Student: The target is Death on curing protein from Granulicella: MIWRFLTVENIIALQAEQIDLYGGSHGLRDFGLLESAVSRAKNKVNYEPDATVPQVAASLSWGLVKNHAFIDGNKRIGLVSLIVFLGANGYRSVKSPMEESAMVLRAAASEITEDEWTAWVERSVAPLA

The starting nanobody, numbered sequentially along its chain, is: QVQLVQSGGGLVQAGGSLRLSCAASVRLPSIYNMGWYRQAPGKQRELVADISSGFITYYADSGKGRFTISRDNAKNTVYLQMNRLKPEDTAVYYCHAVSLMAGGVEAWGQGTQVTVSS

Modelled complex:
Amino acid sequence: MIWRFLTVENIIALQAEQIDLYGGSHGLRDFGLLESAVSRAKNKVNYEPDATVPQVAASLSWGLVKNHAFIDGNKRIGLVSLIVFLGANGYRSVKSPMEESAMVLRAAASEITEDEWTAWVERSVAPLA
Amino acid sequence: QVQLVQSGGGLVQAGGSLRLSCAASVRLPSIYNMGWYRQAPGKQRELVADISSGFITYYADSGKGRFTISRDNAKNTVYLQMNRLKPEDTAVYYCHAVSLMAGGVEAWGQGTQVTVSS
Repeated sequence: MIWRFLTVENIIALQAEQIDLYGGSHGLRDFGLLESAVSRAKNKVNYEPDATVPQVAASLSWGLVKNHAFIDGNKRIGLVSLIVFLGANGYRSVKSPMEESAMVLRAAASEITEDEWTAWVERSVAPLA
Repeated sequence: QVQLVQSGGGLVQAGGSLRLSCAASVRLPSIYNMGWYRQAPGKQRELVADISSGFITYYADSGKGRFTISRDNAKNTVYLQMNRLKPEDTAVYYCHAVSLMAGGVEAWGQGTQVTVSS
């Protein structure tokens, strides 16, 4: 498996696009929290050789949502980064934007666990092609 | 509706270069995957290269090291630079865009012929 990871610079660019498209405040509150969240994907692959693409994508997005590294748009960037990571690694989402938004809100509010988030991501993808 | 309009292509001698362009009729956010497929006579259409969000690229083995995909989001355009072309690269090349989220658009360009002579 050849993994394609998002960089900190990629996530910053995605956040800026989300602010430009949908409003909110630009800005990174804490670079270290962003770097920590982004590192989750590569770390998971390194320590868990059987990790699947949906599982690694879920770890990345969970970290982005919970770490709150940006001034604004942390929920949006968590979802967008999930979708872009999945696409780069051969998957697309099959859940409606409304369901995706609801689940991200529950994750941000600590209404679900990381394991529950991961299980939902696993049910929410199909091969891109 | 998304329309993809291709330009570039044509006849070139082996060892030459071509640049293919594909412009989308509307802005496509970073959650769109864009790329290039090709179909040679008697063969199935195959992925050549794609690009997610303008910075995550994939190259099929047939063009790896010779082809470069790039995306200019301000111009809604994706490019395929093809260097050191071989007769085996002769095909109709199709631009492709697809939303990575459910319910989004999938679109194909009209196709452009690339012919590489020996």

Tutor: All the structures and outcomes here are computational predictions of the interface, not measurements.

Student: What does Y32->W + Y58->F do to the nanobody?

Tutor: It is predicted to bind more weakly, so the starting design remains our template. Neither aromatic at CDR1 position 32 holds a steady contact. In CDR2, Y58 rests against target R4, whereas F58 loses that contact, and neighboring T57 loses its backbone hydrogen bond to R4. That loosening may be the cost, though either substitution could cause it.

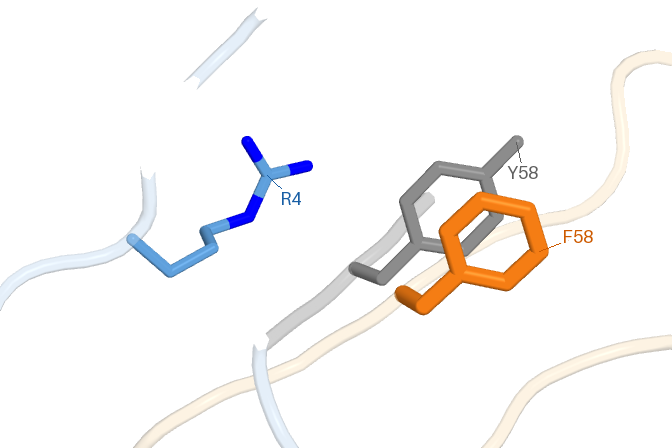
Y58->F beside target R4, with the old side chain gray, the new one orange and the target blue. Dashes in these pictures mark polar contacts in a single prediction; the text goes by what most predictions agree on, which may be fewer bonds.

Student: What about R27->I + S53->R + F55->I + Y58->N?

Tutor: This is computed to be highly unfavorable, and the nanobody cannot be placed reliably. In the template's CDR2, S53 meets target V84, F55 covers target N10 and L14, and Y58 meets target R4; R27 in CDR1 is peripheral. Removing two rings while introducing a long, charged side chain plausibly spoils CDR2's fit.

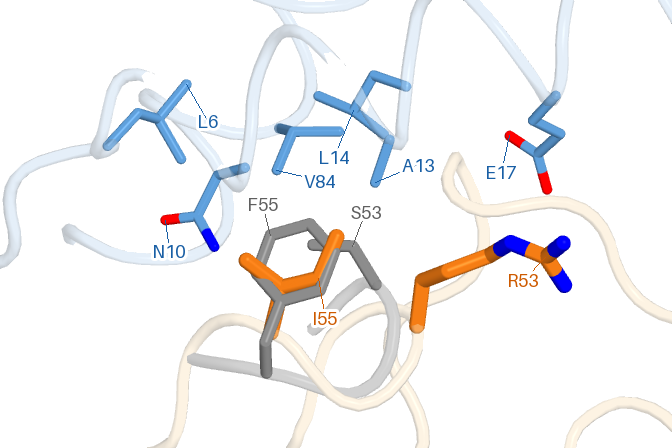
F55->I + S53->R, with target N10, L14, E17 and V84.

Student: And S30->L + N33->V, both in CDR1?

Tutor: The modelled interface deteriorates. S30 hydrogen-bonds to target E17 through both backbone and side chain. Leucine keeps the backbone bond and leans on target L14 and E17, but has no hydroxyl to offer. V33 loses a faint contact with target L128, and binder I31 leaves target I83. The new packing apparently cannot offset these losses.

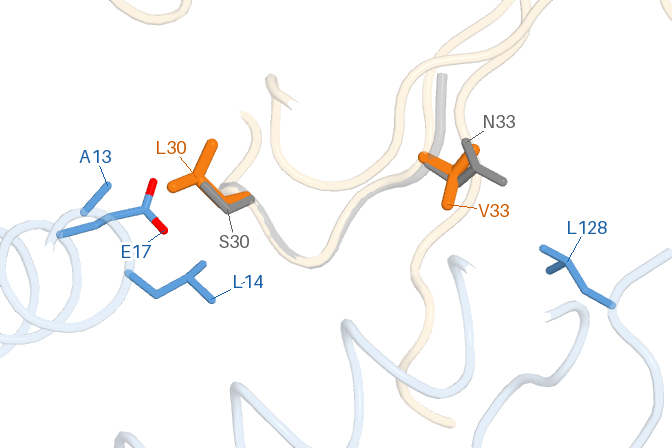
S30->L + N33->V, with target A13, L14, E17 and L128.

Student: How does Y58->S fare alone?

Tutor: Predicted binding is essentially unchanged, and the template stays. The small serine only grazes target R4, where tyrosine lies against it, suggesting that the ring contributes little in this pose.

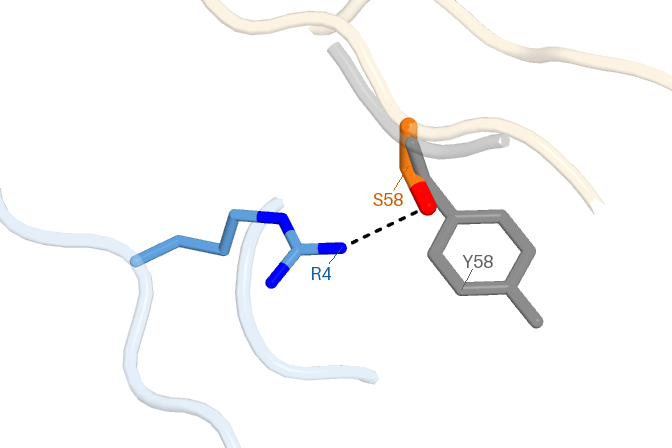
Y58->S next to target R4.

Student: What happens with L100->Q in CDR3?

Tutor: It is predicted to destabilize the complex severely, leaving no dependable pose. L100 nestles among target I83, G87 and L128 while its backbone hydrogen-bonds to that of target S93. Glutamine is similar in size, but its amide needs polar partners, which this largely nonpolar patch probably cannot supply.

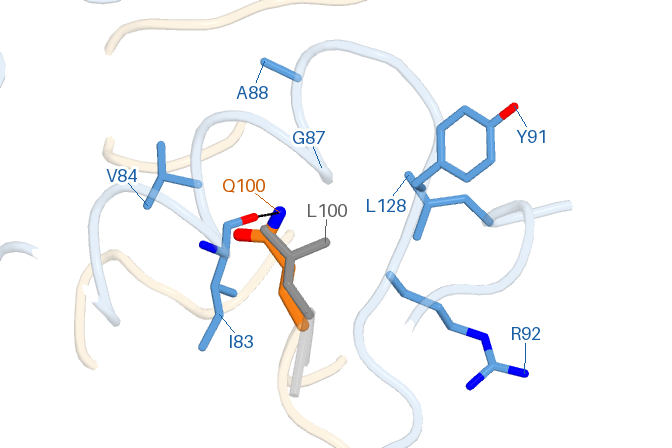
L100->Q among target I83, G87, R92 and L128.

Student: How about F55->L + Y59->L + S99->A + L100->R?

Tutor: That variant is predicted to bind more weakly. R100 keeps the backbone bond to target S93 and lies along target R92 and L128, but gives up I83 and G87. L55 loses the ring's packing against target N10 and L14. Binder positions 59 and 99 make little contact either way, so lost nonpolar packing is a likely cause.

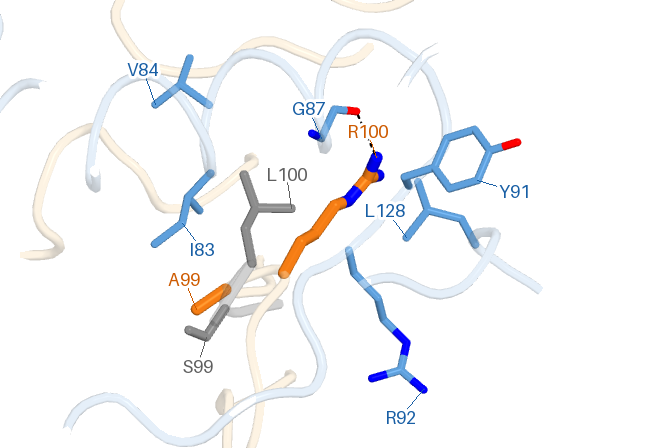
L100->R + S99->A, with target I83, G87, R92 and L128.

Student: What comes of S30->T + Y59->R + S99->R + M101->I?

Tutor: The modelled interface deteriorates sharply, with no trustworthy pose to inspect. The template uses S30 to bond with target E17 and M101 to touch target I83 and P97. Beta-branched replacements might fit poorly there, or the arginines might intrude from positions that had no steady contact. This round cannot separate those possibilities.

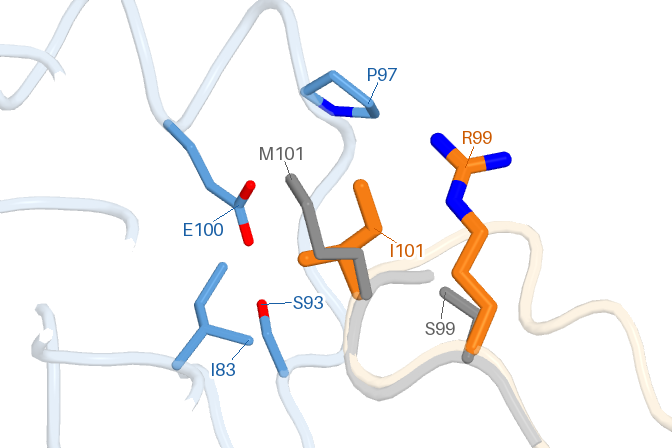
M101->I + S99->R, with target I83, S93, P97 and E100.

Student: And D50->I + S53->G in CDR2?

Tutor: The pair is predicted to stabilize the complex and becomes the template. The contacts do not explain why: binder position 50 has no steady target partner before or after, and G53 merely brushes target L14 and V84, where serine sits against V84.

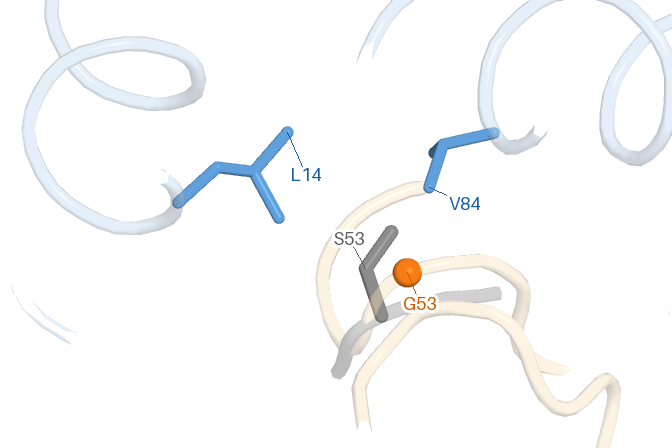
S53->G near target L14 and V84.

Student: What does S30->Q + I31->M + T57->Q + Y58->D do to this template?

Tutor: It is computed to be unfavorable, despite several new contacts. Q30 hydrogen-bonds to target E17, Q18 and the backbone of L14, M31 reaches target V80 as well as I83, and D58 forms a salt bridge with target R4. Position 57 stays marginal. However, position 30's backbone bond to target E17 disappears, as does binder P29's contact with target L21. Those losses, or the cost of stripping water from polar groups, may outweigh the gains.

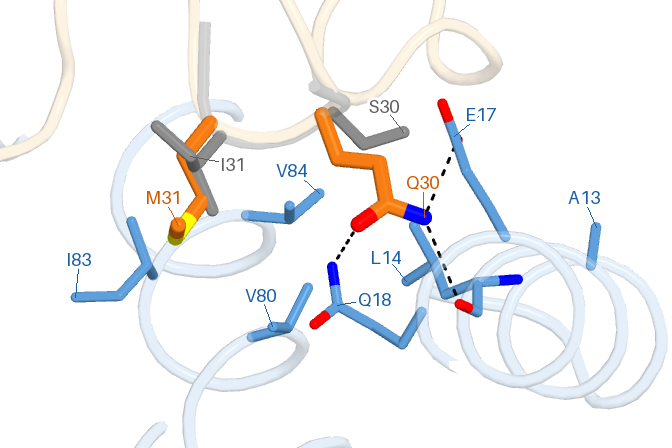
S30->Q + I31->M, with target L14, E17, Q18, V80 and I83.

Student: What about S52->I + T57->K + Y58->F + L100->P?

Tutor: This design is predicted to bind more tightly and takes over as the template. The pose shifts: I52 spans target V84 and A88, where serine meets only A88, and F58 settles against target R4, F5 and A88. Binder I50 also reaches R4, while K57 has no steady partner. P100 retains target I83 and the backbone bond to S93, though not leucine's contacts with G87 and L128. CDR1 lets go of target L21 and its backbone bond to E17. Broader nonpolar packing by CDR2 may explain the gain, but no single substitution can take the credit.

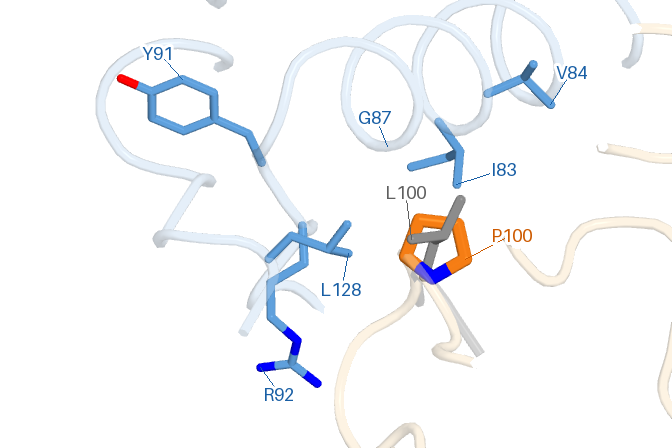
L100->P among target I83, G87, R92 and L128.

Student: How does I52->L + A102->E turn out?

Tutor: It is predicted to destabilize the complex greatly. L52 touches the same target residues as isoleucine. In CDR3, E102 keeps alanine's contacts with target S93 and V94 and adds K95 and S96. Meanwhile, binder I50 loses target R4, and binder F58 loses target F5. Leucine's different branching may unsettle CDR2, or glutamate's charge may be costly at the interface.

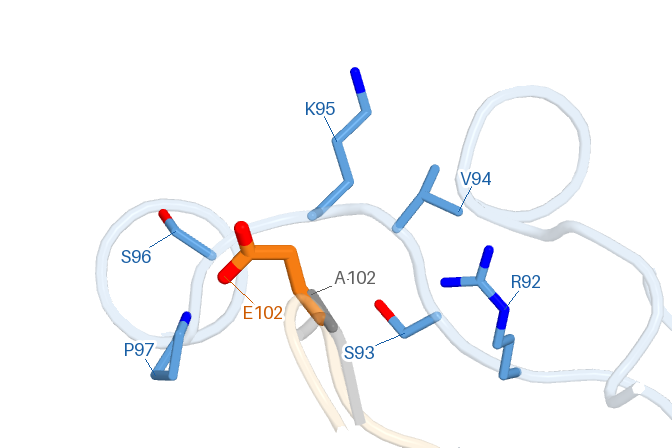
A102->E alongside target S93, V94, K95 and S96.

Student: And I50->V + F55->Y + I56->T + S99->M?

Tutor: The nanobody is predicted to bind far more weakly. In a shifted pose, the shorter V50 loses target R4, and T56 touches target A88 instead of isoleucine's partners L6, N10 and L14. Y55 still covers target A13 and L14, and M99 finds no steady contact. CDR1 regains target L21, but binder N33 loses a hydrogen bond to target G87. Eroded hydrophobic packing in CDR2 is a plausible cause.

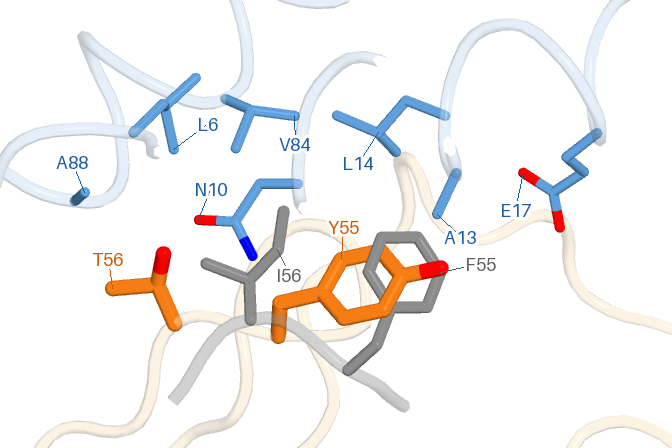
F55->Y + I56->T, with target L6, N10, A13, L14 and A88.

Student: What does G53->S do on its own?

Tutor: The modelled interface improves, and serine returns to the template. Glycine has no steady contact in this pose, whereas serine hydrogen-bonds to target E17, whose carboxylate suits a hydroxyl donor. In the starting design the same serine lies against target V84, so a residue's role can change with its surroundings.

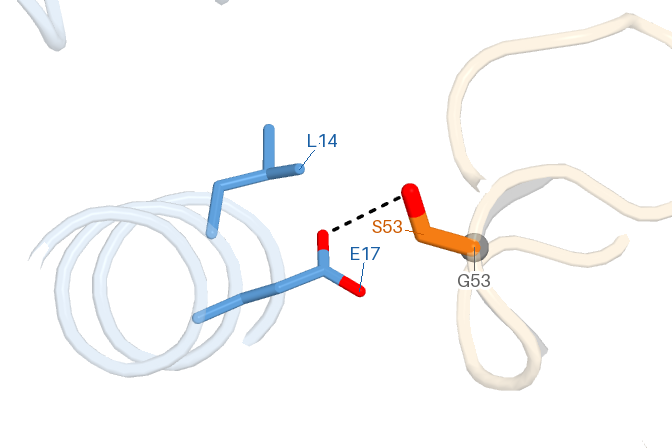
G53->S near target L14 and E17.

Student: And S53->R at the same position?

Tutor: That is computed to be strongly unfavorable, and no credible pose emerges. Arginine might seem a natural partner for target E17, but it is probably too bulky for a site that accommodates glycine and serine.

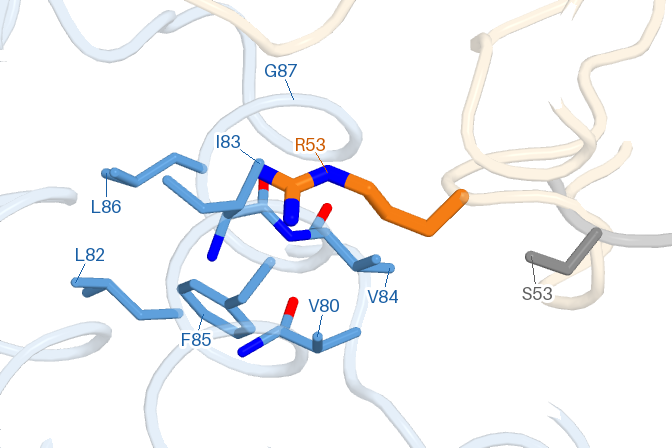
S53->R laid onto the template's pose, with target V80, I83, V84 and G87.

Student: What follows from N33->Q + F55->T + I56->V + G103->E?

Tutor: The set is computed to be roughly neutral, so the template stands. Q33 bonds to the target backbone at A88 instead of G87. T55 loses packing against target L14 and E17 but gains a backbone hydrogen bond to N10, and V56 keeps all of isoleucine's partners. E103 makes no steady contact. Elsewhere, binder A102 gains a bond to target R92, while I50 and I52 lose some packing. The gains and losses seem to cancel.

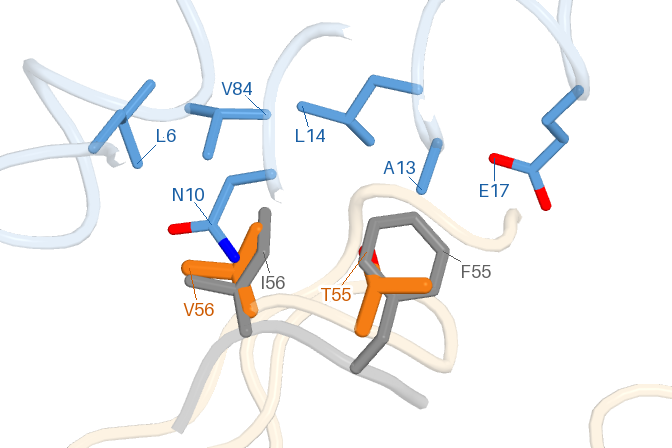
I56->V + F55->T, with target L6, N10, A13, L14 and E17.

Student: What about A102->S?

Tutor: It is predicted to bind about as tightly as the template and is not carried forward. Both residues touch target V94 and bond backbone to backbone with target S93, so the hydroxyl appears to add little.

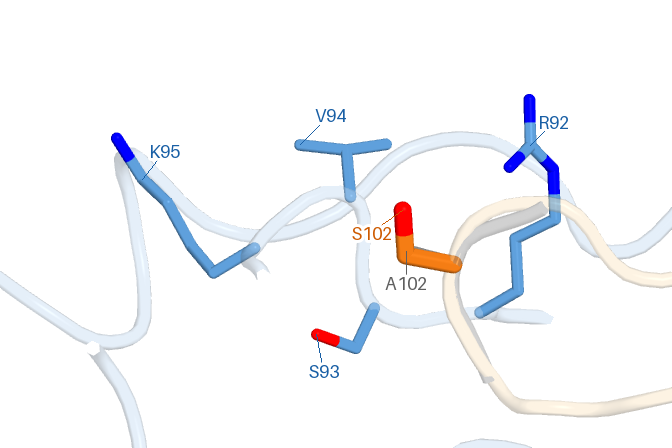
A102->S alongside target R92, S93, V94 and K95.

Student: Which design is best overall?

Tutor: The template carrying D50->I + S52->I + T57->K + Y58->F + L100->P, with its original S53 restored. Its interface is confidently modelled, and it is predicted to bind far more tightly than the starting design: QVQLVQSGGGLVQAGGSLRLSCAASVRLPSIYNMGWYRQAPGKQRELVAIIISGFIKFYADSGKGRFTISRDNAKNTVYLQMNRLKPEDTAVYYCHAVSPMAGGVEAWGQGTQVTVSS

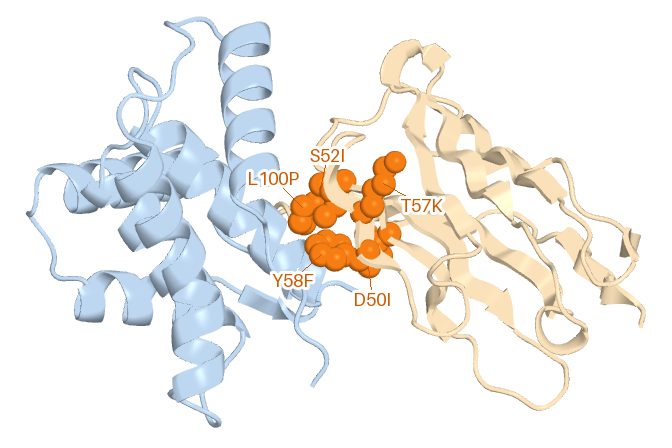
The whole final complex, with the target pale blue, the binder pale orange and side chains that differ from the start as orange spheres.

Student: What does this target want from a binder?

Tutor: The predictions favor a hydrophobic CDR2 face: I50 against target R4, I52 against target V84 and A88, F55 and I56 over the target's L6, N10, A13 and L14, and F58 against target R4, F5 and A88. Most of that evidence comes from combined substitutions, and F58's packing depends on the pose.

They also favor small hydroxyl side chains at binder positions 30 and 53, both bonding to target E17, with binder I31 on target V84 and an amide at 33 bonding to the nearby target backbone. CDR3 does best with nonpolar proline or leucine at 100 against target I83 and small alanine or serine at 102, both positions pairing with the backbone of target S93.

The clearest things to avoid in the binder are arginine at 53 and glutamine at 100. Less certainly, the predictions discourage giving up the hydroxyl at 30, making 56 polar, or placing a charge at 100 or 102, even when new contacts appear.